Changing a minibinder against an anaerobic ribonucleoside-triphosphate reductase-activating protein

The binder covers a surface near the C-terminal end of the target sequence, made of a pair of strands, a short helix and the adjoining loops. One strand offers backbone hydrogen bonds, and aromatic and aliphatic side chains lie around it. The target is the anaerobic ribonucleoside-triphosphate reductase-activating protein from Myxococcota, or possibly one domain of it.

Target sequence: MQLRVAQMVNDTEAEGPGRRFALWVQGCSLRCPGCCNPEMFSADKGGALHDVDALVERILSVPALEGISVLGGEPFEQHEALAELCARVRAAGLSVMIYSGYSLAELKARQVDLSHVDLLVDGRFEQNKPETRRRWIGSTNQTLHFLSSRYSQDDARFSTPNTVELRFVNGQLTINGWPQAANAFRRR

Starting minibinder, 87 residues: MKVLEKFILDDKGSYLILSENLITISSNNLEAKDGALGILMDDEKIAKEVKKSLDEHLKRIEYNGLKVEIKKRGDKTLLIIRDINYQ

Predicted starting complex, target first:
Amino acid sequence: MQLRVAQMVNDTEAEGPGRRFALWVQGCSLRCPGCCNPEMFSADKGGALHDVDALVERILSVPALEGISVLGGEPFEQHEALAELCARVRAAGLSVMIYSGYSLAELKARQVDLSHVDLLVDGRFEQNKPETRRRWIGSTNQTLHFLSSRYSQDDARFSTPNTVELRFVNGQLTINGWPQAANAFRRR
Amino acid sequence: MKVLEKFILDDKGSYLILSENLITISSNNLEAKDGALGILMDDEKIAKEVKKSLDEHLKRIEYNGLKVEIKKRGDKTLLIIRDINYQ
Repeated sequence: MQLRVAQMVNDTEAEGPGRRFALWVQGCSLRCPGCCNPEMFSADKGGALHDVDALVERILSVPALEGISVLGGEPFEQHEALAELCARVRAAGLSVMIYSGYSLAELKARQVDLSHVDLLVDGRFEQNKPETRRRWIGSTNQTLHFLSSRYSQDDARFSTPNTVELRFVNGQLTINGWPQAANAFRRR
Repeated sequence: MKVLEKFILDDKGSYLILSENLITISSNNLEAKDGALGILMDDEKIAKEVKKSLDEHLKRIEYNGLKVEIKKRGDKTLLIIRDINYQ
């Protein structure tokens, strides 16, 4: 089973609690105004296909991860491959955090498998409603859902300052962790 | 990930961590616009130390696409990391 992935960061602290493997999926039909990842819209151009088995092996090879974070385009538009990845990562003891432009109610109505998700940030990104208080949230309309007992709102990590990572790979700068920063560095 | 330097930016949990291929910034006083990331700081001495370290590091890794600037904003100091190729 394959997942189309636009970008991966093996080890980040900017995309959820602890040290996380972050992956941005390729493909999104939502077209939110001001989306910071418009290059990830296409479902059949851009990114690369990865076998779920190979992704699991890559994730488990990274030492001392707390979990994975799935962002990008829209993760639930590849829901079968996503569910397999999440199930296997959870079985290995890692937590799963997912960002979705769909609301939790929309995801339940679509009957996607949420049983392997610990943290869900739901809701379309809204450029005009920047989040300034909650960590790892892009806009104030979005909600963080604690879908398992792995995390709770009492964890102070959810209220510490925002984190931005500037990463230099092969002579190129990439930015993650704060959508406003990523969007500000976007060229047309 | 090997930490080269860590700067405490204020008494409210803000920091900057410099690693070989990664700059990590945590702050509630961030701004981002027009190819630039700004960190609003109270202490100009710390901002100058951070700028010096960032300049040296960008030179060390041979990355020429960013410029680090300091500007006064009232009684505060704005540290700016700017993409010099932004259009």

Every structure and every effect on binding here is computed, and none is measured.

At the start, binder N21, I23, I25 and S27, in and around strand 3, pair backbone to backbone with target F168, L166, V164 and N162. Binder helix 1 and nearby residues gather around target F168, while binder strands 4 and 5 meet target W178, A181 and F185. This design is the first running best.

Mutant 1 changes Y to F at position 63 and I to M at position 70. Binder Y63, in a loop, rests against target F168 and G171, while I70 in strand 6 has no lasting contact. This form is predicted to grip the target about as tightly as the running best, which stays. F63 additionally reaches target Q172 and L173, and M70 remains out of contact. The tyrosine hydroxyl seems dispensable.

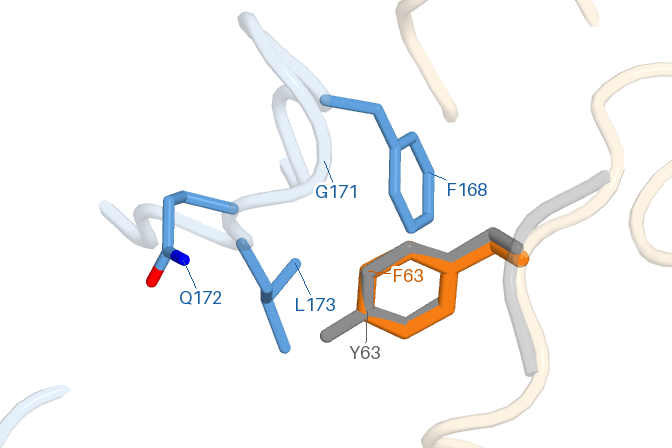
Y to F at position 63, with the old side chain gray, the new one orange, and target F168, G171, Q172 and L173 blue. Dashes in these pictures mark polar contacts in a single prediction; some don't hold up in repeat predictions, and the text doesn't count them.

Mutant 2 changes I to H at position 23, A to F at 36 and I to E at 61. Binder I23 pairs with target L166 and, like I61 in helix 1, leans on target F168. A36 in strand 5 grazes target A184 and F185. If these changes are applied, binding is expected to go down, so they are dropped. H23 and F36 keep the old contacts, but E61 leaves the target and binder L37 loses target W178. Polar side chains probably suit the surroundings of F168 poorly, though no change is isolated.

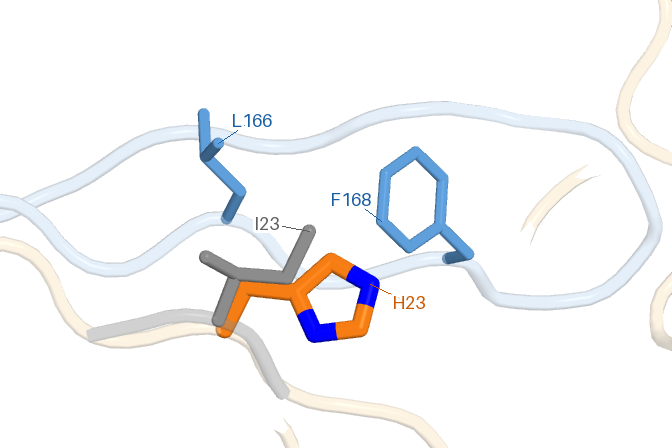
I to H at position 23, with target L166 and F168.

Mutant 3 changes N to H at position 21, L to V at 30 and Q to F at 87. Binder N21 bonds to the backbone of target F168, L30 in strand 4 touches target W178, and the terminal Q87 brushes target R188. Incorporating these changes leaves predicted affinity about the same, and the running best stands. H21 and V30 preserve their contacts, F87 has no stable partner, and binder Y86 meets target R187. A backbone bond can plausibly survive a side-chain swap.

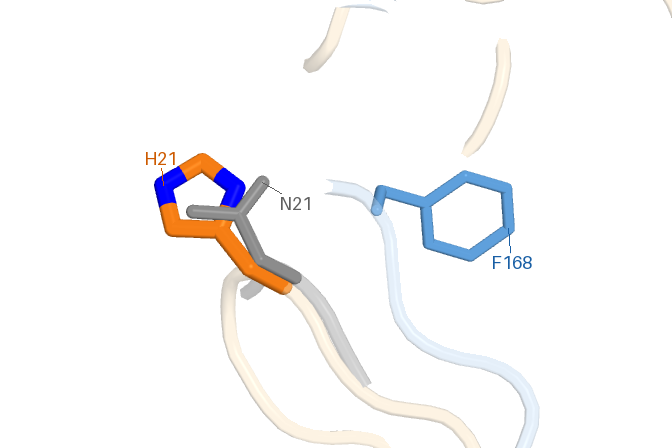
N to H at position 21, with target F168.

Mutant 4 changes L to I at position 18, S to I at 27 and Y to M at 63. Binder L18 in strand 2 is off the interface, loop residue S27 pairs with target N162, and Y63 touches target F168 and G171. Once assessed, the mutant is predicted to outperform the running best and replaces it. All three positions behave as before, and binder L37 loses target W178, so the contacts do not explain the gain.

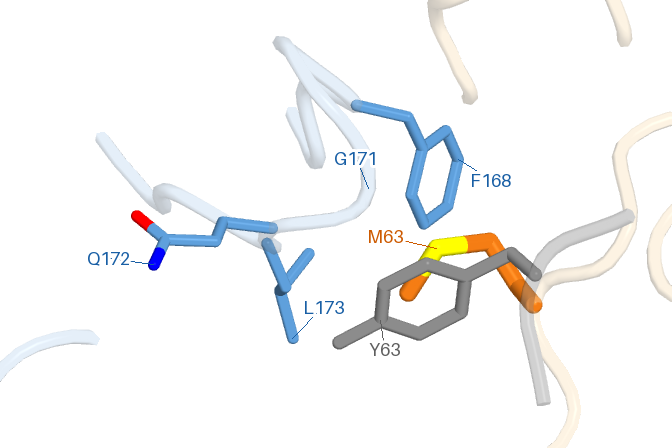
Y to M at position 63, with target F168, G171, Q172 and L173.

Mutant 5 changes L to P at position 22 and I to M at 25. Binder L22, in the loop before strand 3, lies against target E165 and R167, and I25 holds target V164 through its backbone. This form is modelled to grip more tightly and becomes the running best. P22 keeps its neighbours, while M25 adds packing against target V164 and L166. Binder Y15 gains target T163. Binder N21 gains target R167 and trades its backbone pairing with F168 for another hydrogen bond to that backbone, while S26 loses its bonds to target P161 and N162. Methionine may reach further across the hydrophobic strand face, and proline may steady the loop, but their shares cannot be separated.

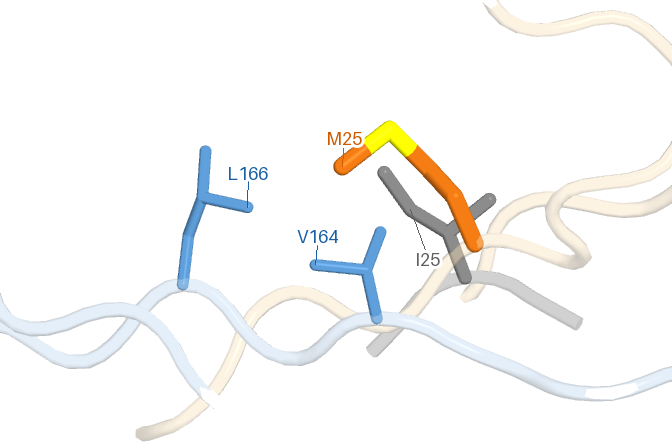
I to M at position 25, with target V164 and L166.

Mutant 6 changes P to I at position 22, M to I at 25 and M to F at 63. These binder residues touch target E165 and R167, V164 and L166, and F168, respectively. If the changes are applied, computed binding goes down sharply, and they are discarded. I22 keeps its contacts and F63 extends to target G171, Q172 and L173, but I25 retains only its backbone bond. Lost packing at 25 is a plausible contributor.

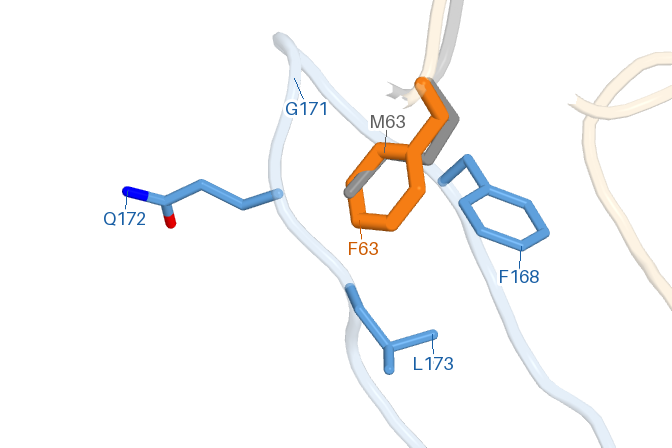
M to F at position 63, with target F168, G171, Q172 and L173.

Mutant 7 changes only Y to R at position 15, where the strand 2 tyrosine sits against target T163. Incorporating it greatly reduces predicted affinity, so Y15 stays. R15 forms a salt bridge with target E13 but comes close to target R135, and binder T24, M25 and I27 lose packing on target T163, V164 and N162. Charge repulsion and a disturbed strand interface may outweigh the new bridge.

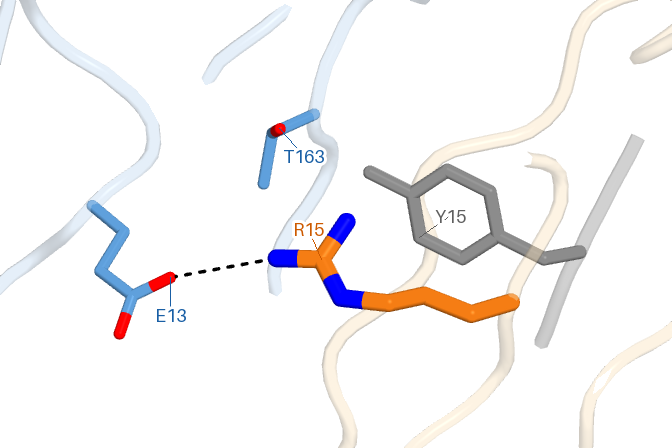
Y to R at position 15, with target E13 and T163.

Mutant 8 changes I to F at position 23 and I to Q at 61. Both binder isoleucines touch target F168, and I23 pairs with target L166. On assessment, the mutant is predicted to fall far below the running best and is set aside. Q61 loses the target. The F23 backbone now pairs with target F168 and that of M25 with target L166, suggesting that the strand has slipped by two residues. The bulky ring, the polar residue at 61, or both could be responsible.

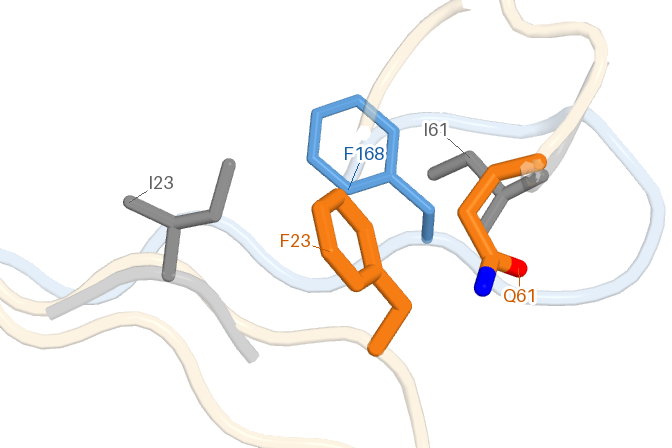
I to F at position 23 and I to Q at 61, with target F168 and the old binder laid onto the new pose.

Mutant 9 changes P to L at position 22 and N to W at 28. Binder P22 contacts target E165 and R167, and loop residue N28 only skims target P161. This form is expected to grip less tightly and is not kept. L22 has the same partners as proline, and W28 lies against target T160 and P161. Binder N21 loses target R167 and returns to its original backbone pairing, which hints that proline shapes this loop, although W28 may carry its own cost.

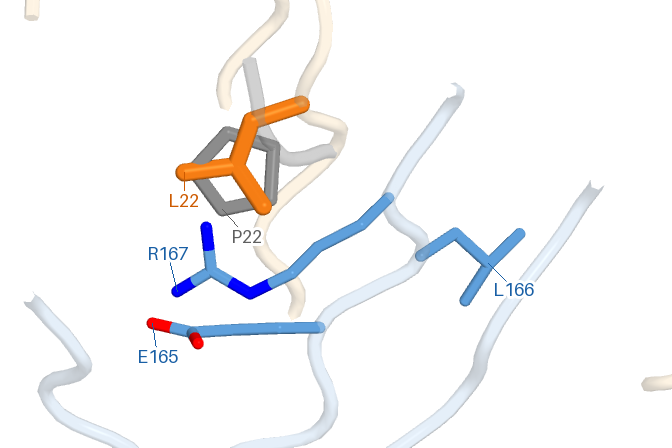
P to L at position 22, with target E165, L166 and R167.

Mutant 10 changes P to I at position 22, A to P at 32 and M to F at 63. Binder P22 meets target E165 and R167, A32 in strand 4 meets target W178 and A181, and M63 meets target F168. With these changes applied, modelled binding drops steeply, and the running best holds. P32 adds target Q180 and F63 again widens its reach, while I22 keeps its partners and binder N21 loses target R167. Proline lacks a backbone NH and may strain strand 4, but the other two changes also appear in mutant 6.

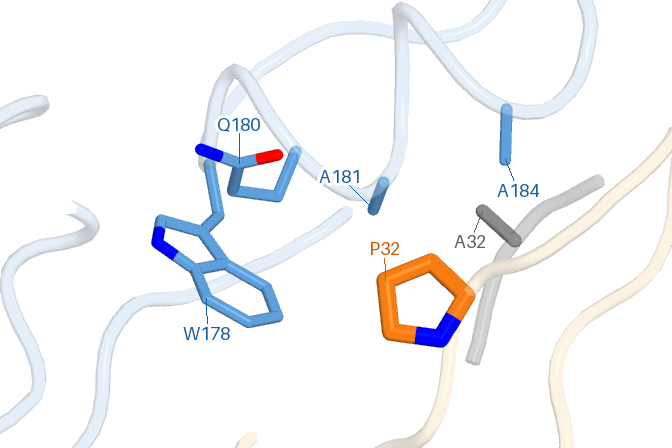
A to P at position 32, with target W178, Q180, A181 and A184.

Mutant 11 changes M to I at position 25, I to S at 27 and M to F at 63. Binder M25 covers target V164 and L166, and M63 touches target F168. In the running best, I27 both pairs with target N162 and nestles among N162, T163, V164 and W178. Incorporating the changes cuts predicted affinity heavily, so none is kept. I25 and S27 retain only backbone bonds, while F63 adds target G171 and Q172. Strand pairing probably needs hydrophobic packing alongside it.

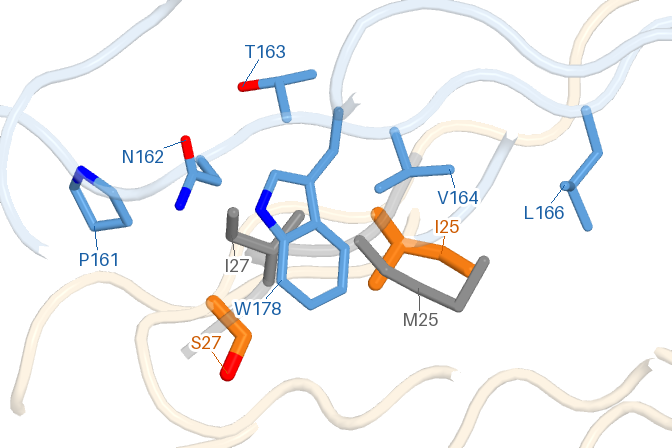
M to I at position 25 and I to S at 27, with target P161, N162, T163, V164, L166 and W178.

Mutant 12 changes P to I at position 22 and I to N at 27. Binder P22 lies on target E165 and R167, and I27 on target N162, T163, V164 and W178. When assessed, the mutant is predicted to underperform the running best and is dropped. N27 keeps the backbone bond but, like serine, gives up the packing. I22 holds its contacts while binder N21 again loses target R167. Either loss could matter.

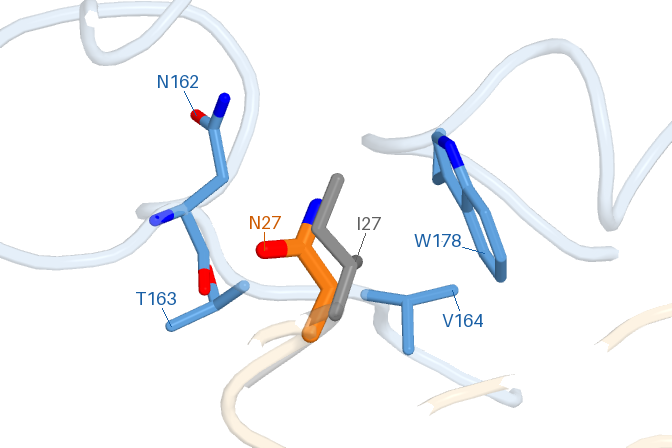
I to N at position 27, with target N162, T163, V164 and W178.

Mutant 13 changes L to F at position 30 and D to Y at 83. Binder L30 touches target W178, while D83 in strand 7 touches target F185 and forms a salt bridge with target R187. This form is computed to grip far less tightly and is discarded. F30 spreads onto target N162, T163 and V164, and binder I27 loses its packing on N162. Y83 stays against F185 and bonds to its backbone, but the salt bridge is gone. Crowding of I27 and the lost charge pair are both plausible causes.

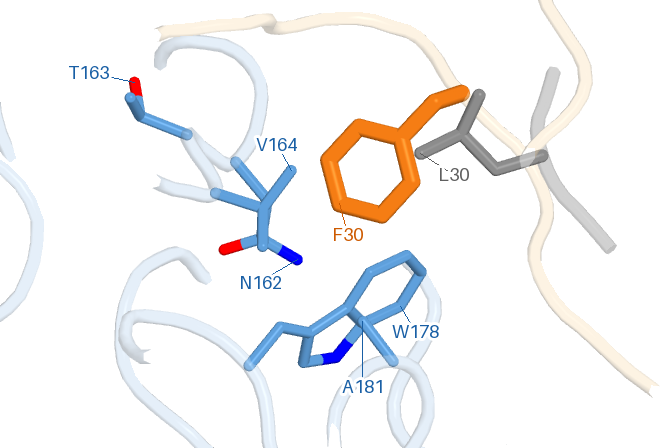
L to F at position 30, with target N162, T163, V164, W178 and A181.

Mutant 14 changes only I to V at position 61, where helix 1 meets target F168. If this change is applied, binding is predicted to go up, and the mutant becomes the running best. V61 still touches F168, and binder Y15 loosens from target T163. The contacts offer no clear explanation. Since glutamate and glutamine both lose the target here, valine may fit by being smaller yet still nonpolar.

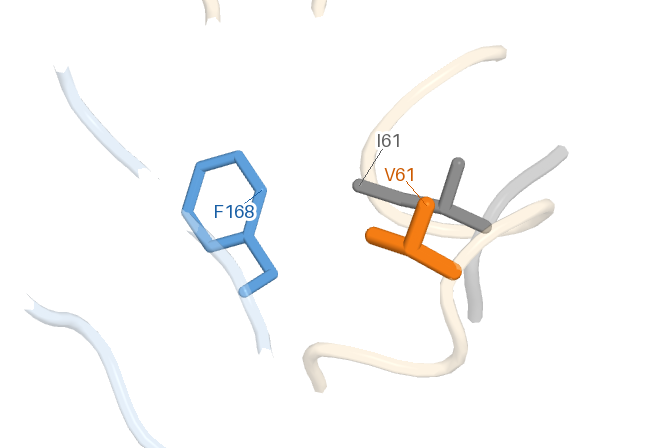
I to V at position 61, with target F168.

Mutant 15 changes Y to L at position 15 and S to A at 26. Binder Y15 now only grazes target T163, and S26 in strand 3 lightly meets target P161, N162 and T163. Assessed against the running best, the mutant is predicted to perform far worse and is rejected. It cannot be placed reliably on the target, so there are no new contacts from which to infer a cause.

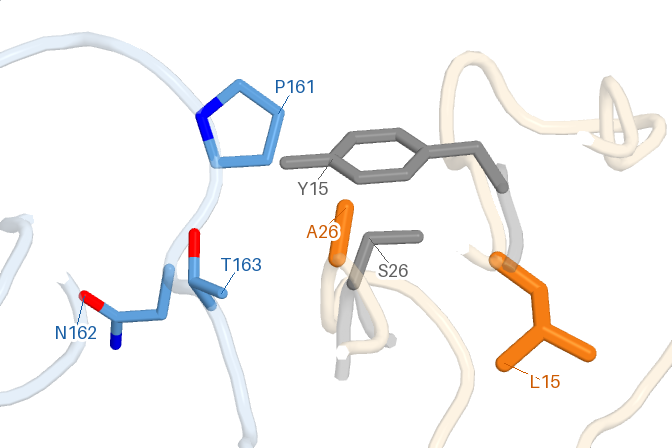
S to A at position 26 and Y to L at 15, with target P161, N162 and T163.

The overall best is mutant 14, which differs from the start by I18, P22, M25, I27, V61 and M63. It is predicted to bind far better than the starting design, and its interface is modelled with confidence.

Final sequence: MKVLEKFILDDKGSYLIISENPITMSINNLEAKDGALGILMDDEKIAKEVKKSLDEHLKRVEMNGLKVEIKKRGDKTLLIIRDINYQ

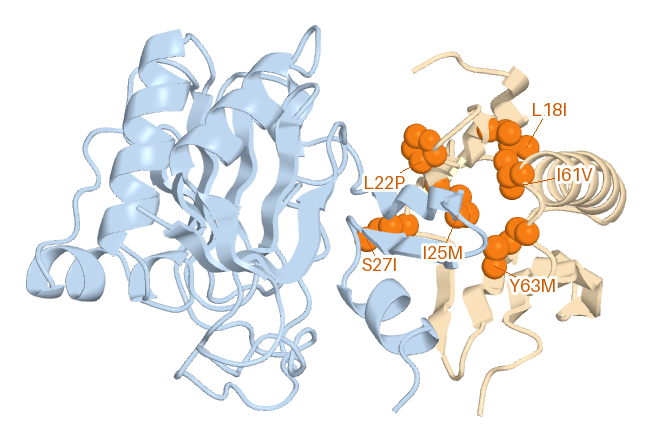
The whole final complex, with the target pale blue, the binder pale orange and the side chains that differ from the start as orange spheres.

For this target, the predictions favor a binder strand that pairs through positions 23, 25 and 27 with target L166, V164 and N162, backed by nonpolar side chains. Methionine at 25 covers target V164 and L166, isoleucine at 27 reaches target W178, and proline at 22 leads into the strand, though each is tested only alongside other changes. Around target F168 they favor moderately sized hydrophobic residues, namely binder I23, L58, V61, M63 and L66, with valine at 61 the one gain traced to a single change. Binder L30 and A32 against target W178, L37 against target F185, and an acidic D83 opposite target R187 complete the main interface.

The predictions disfavor arginine at binder position 15. They also go against combinations that put polar residues at 27 or 61, put large rings at 23 or 30, replace M63 with phenylalanine, or remove the charge at 83. Even the lightly engaged Y15 and S26 are best retained, and a side chain that touches more of the target does not by itself mean better predicted binding.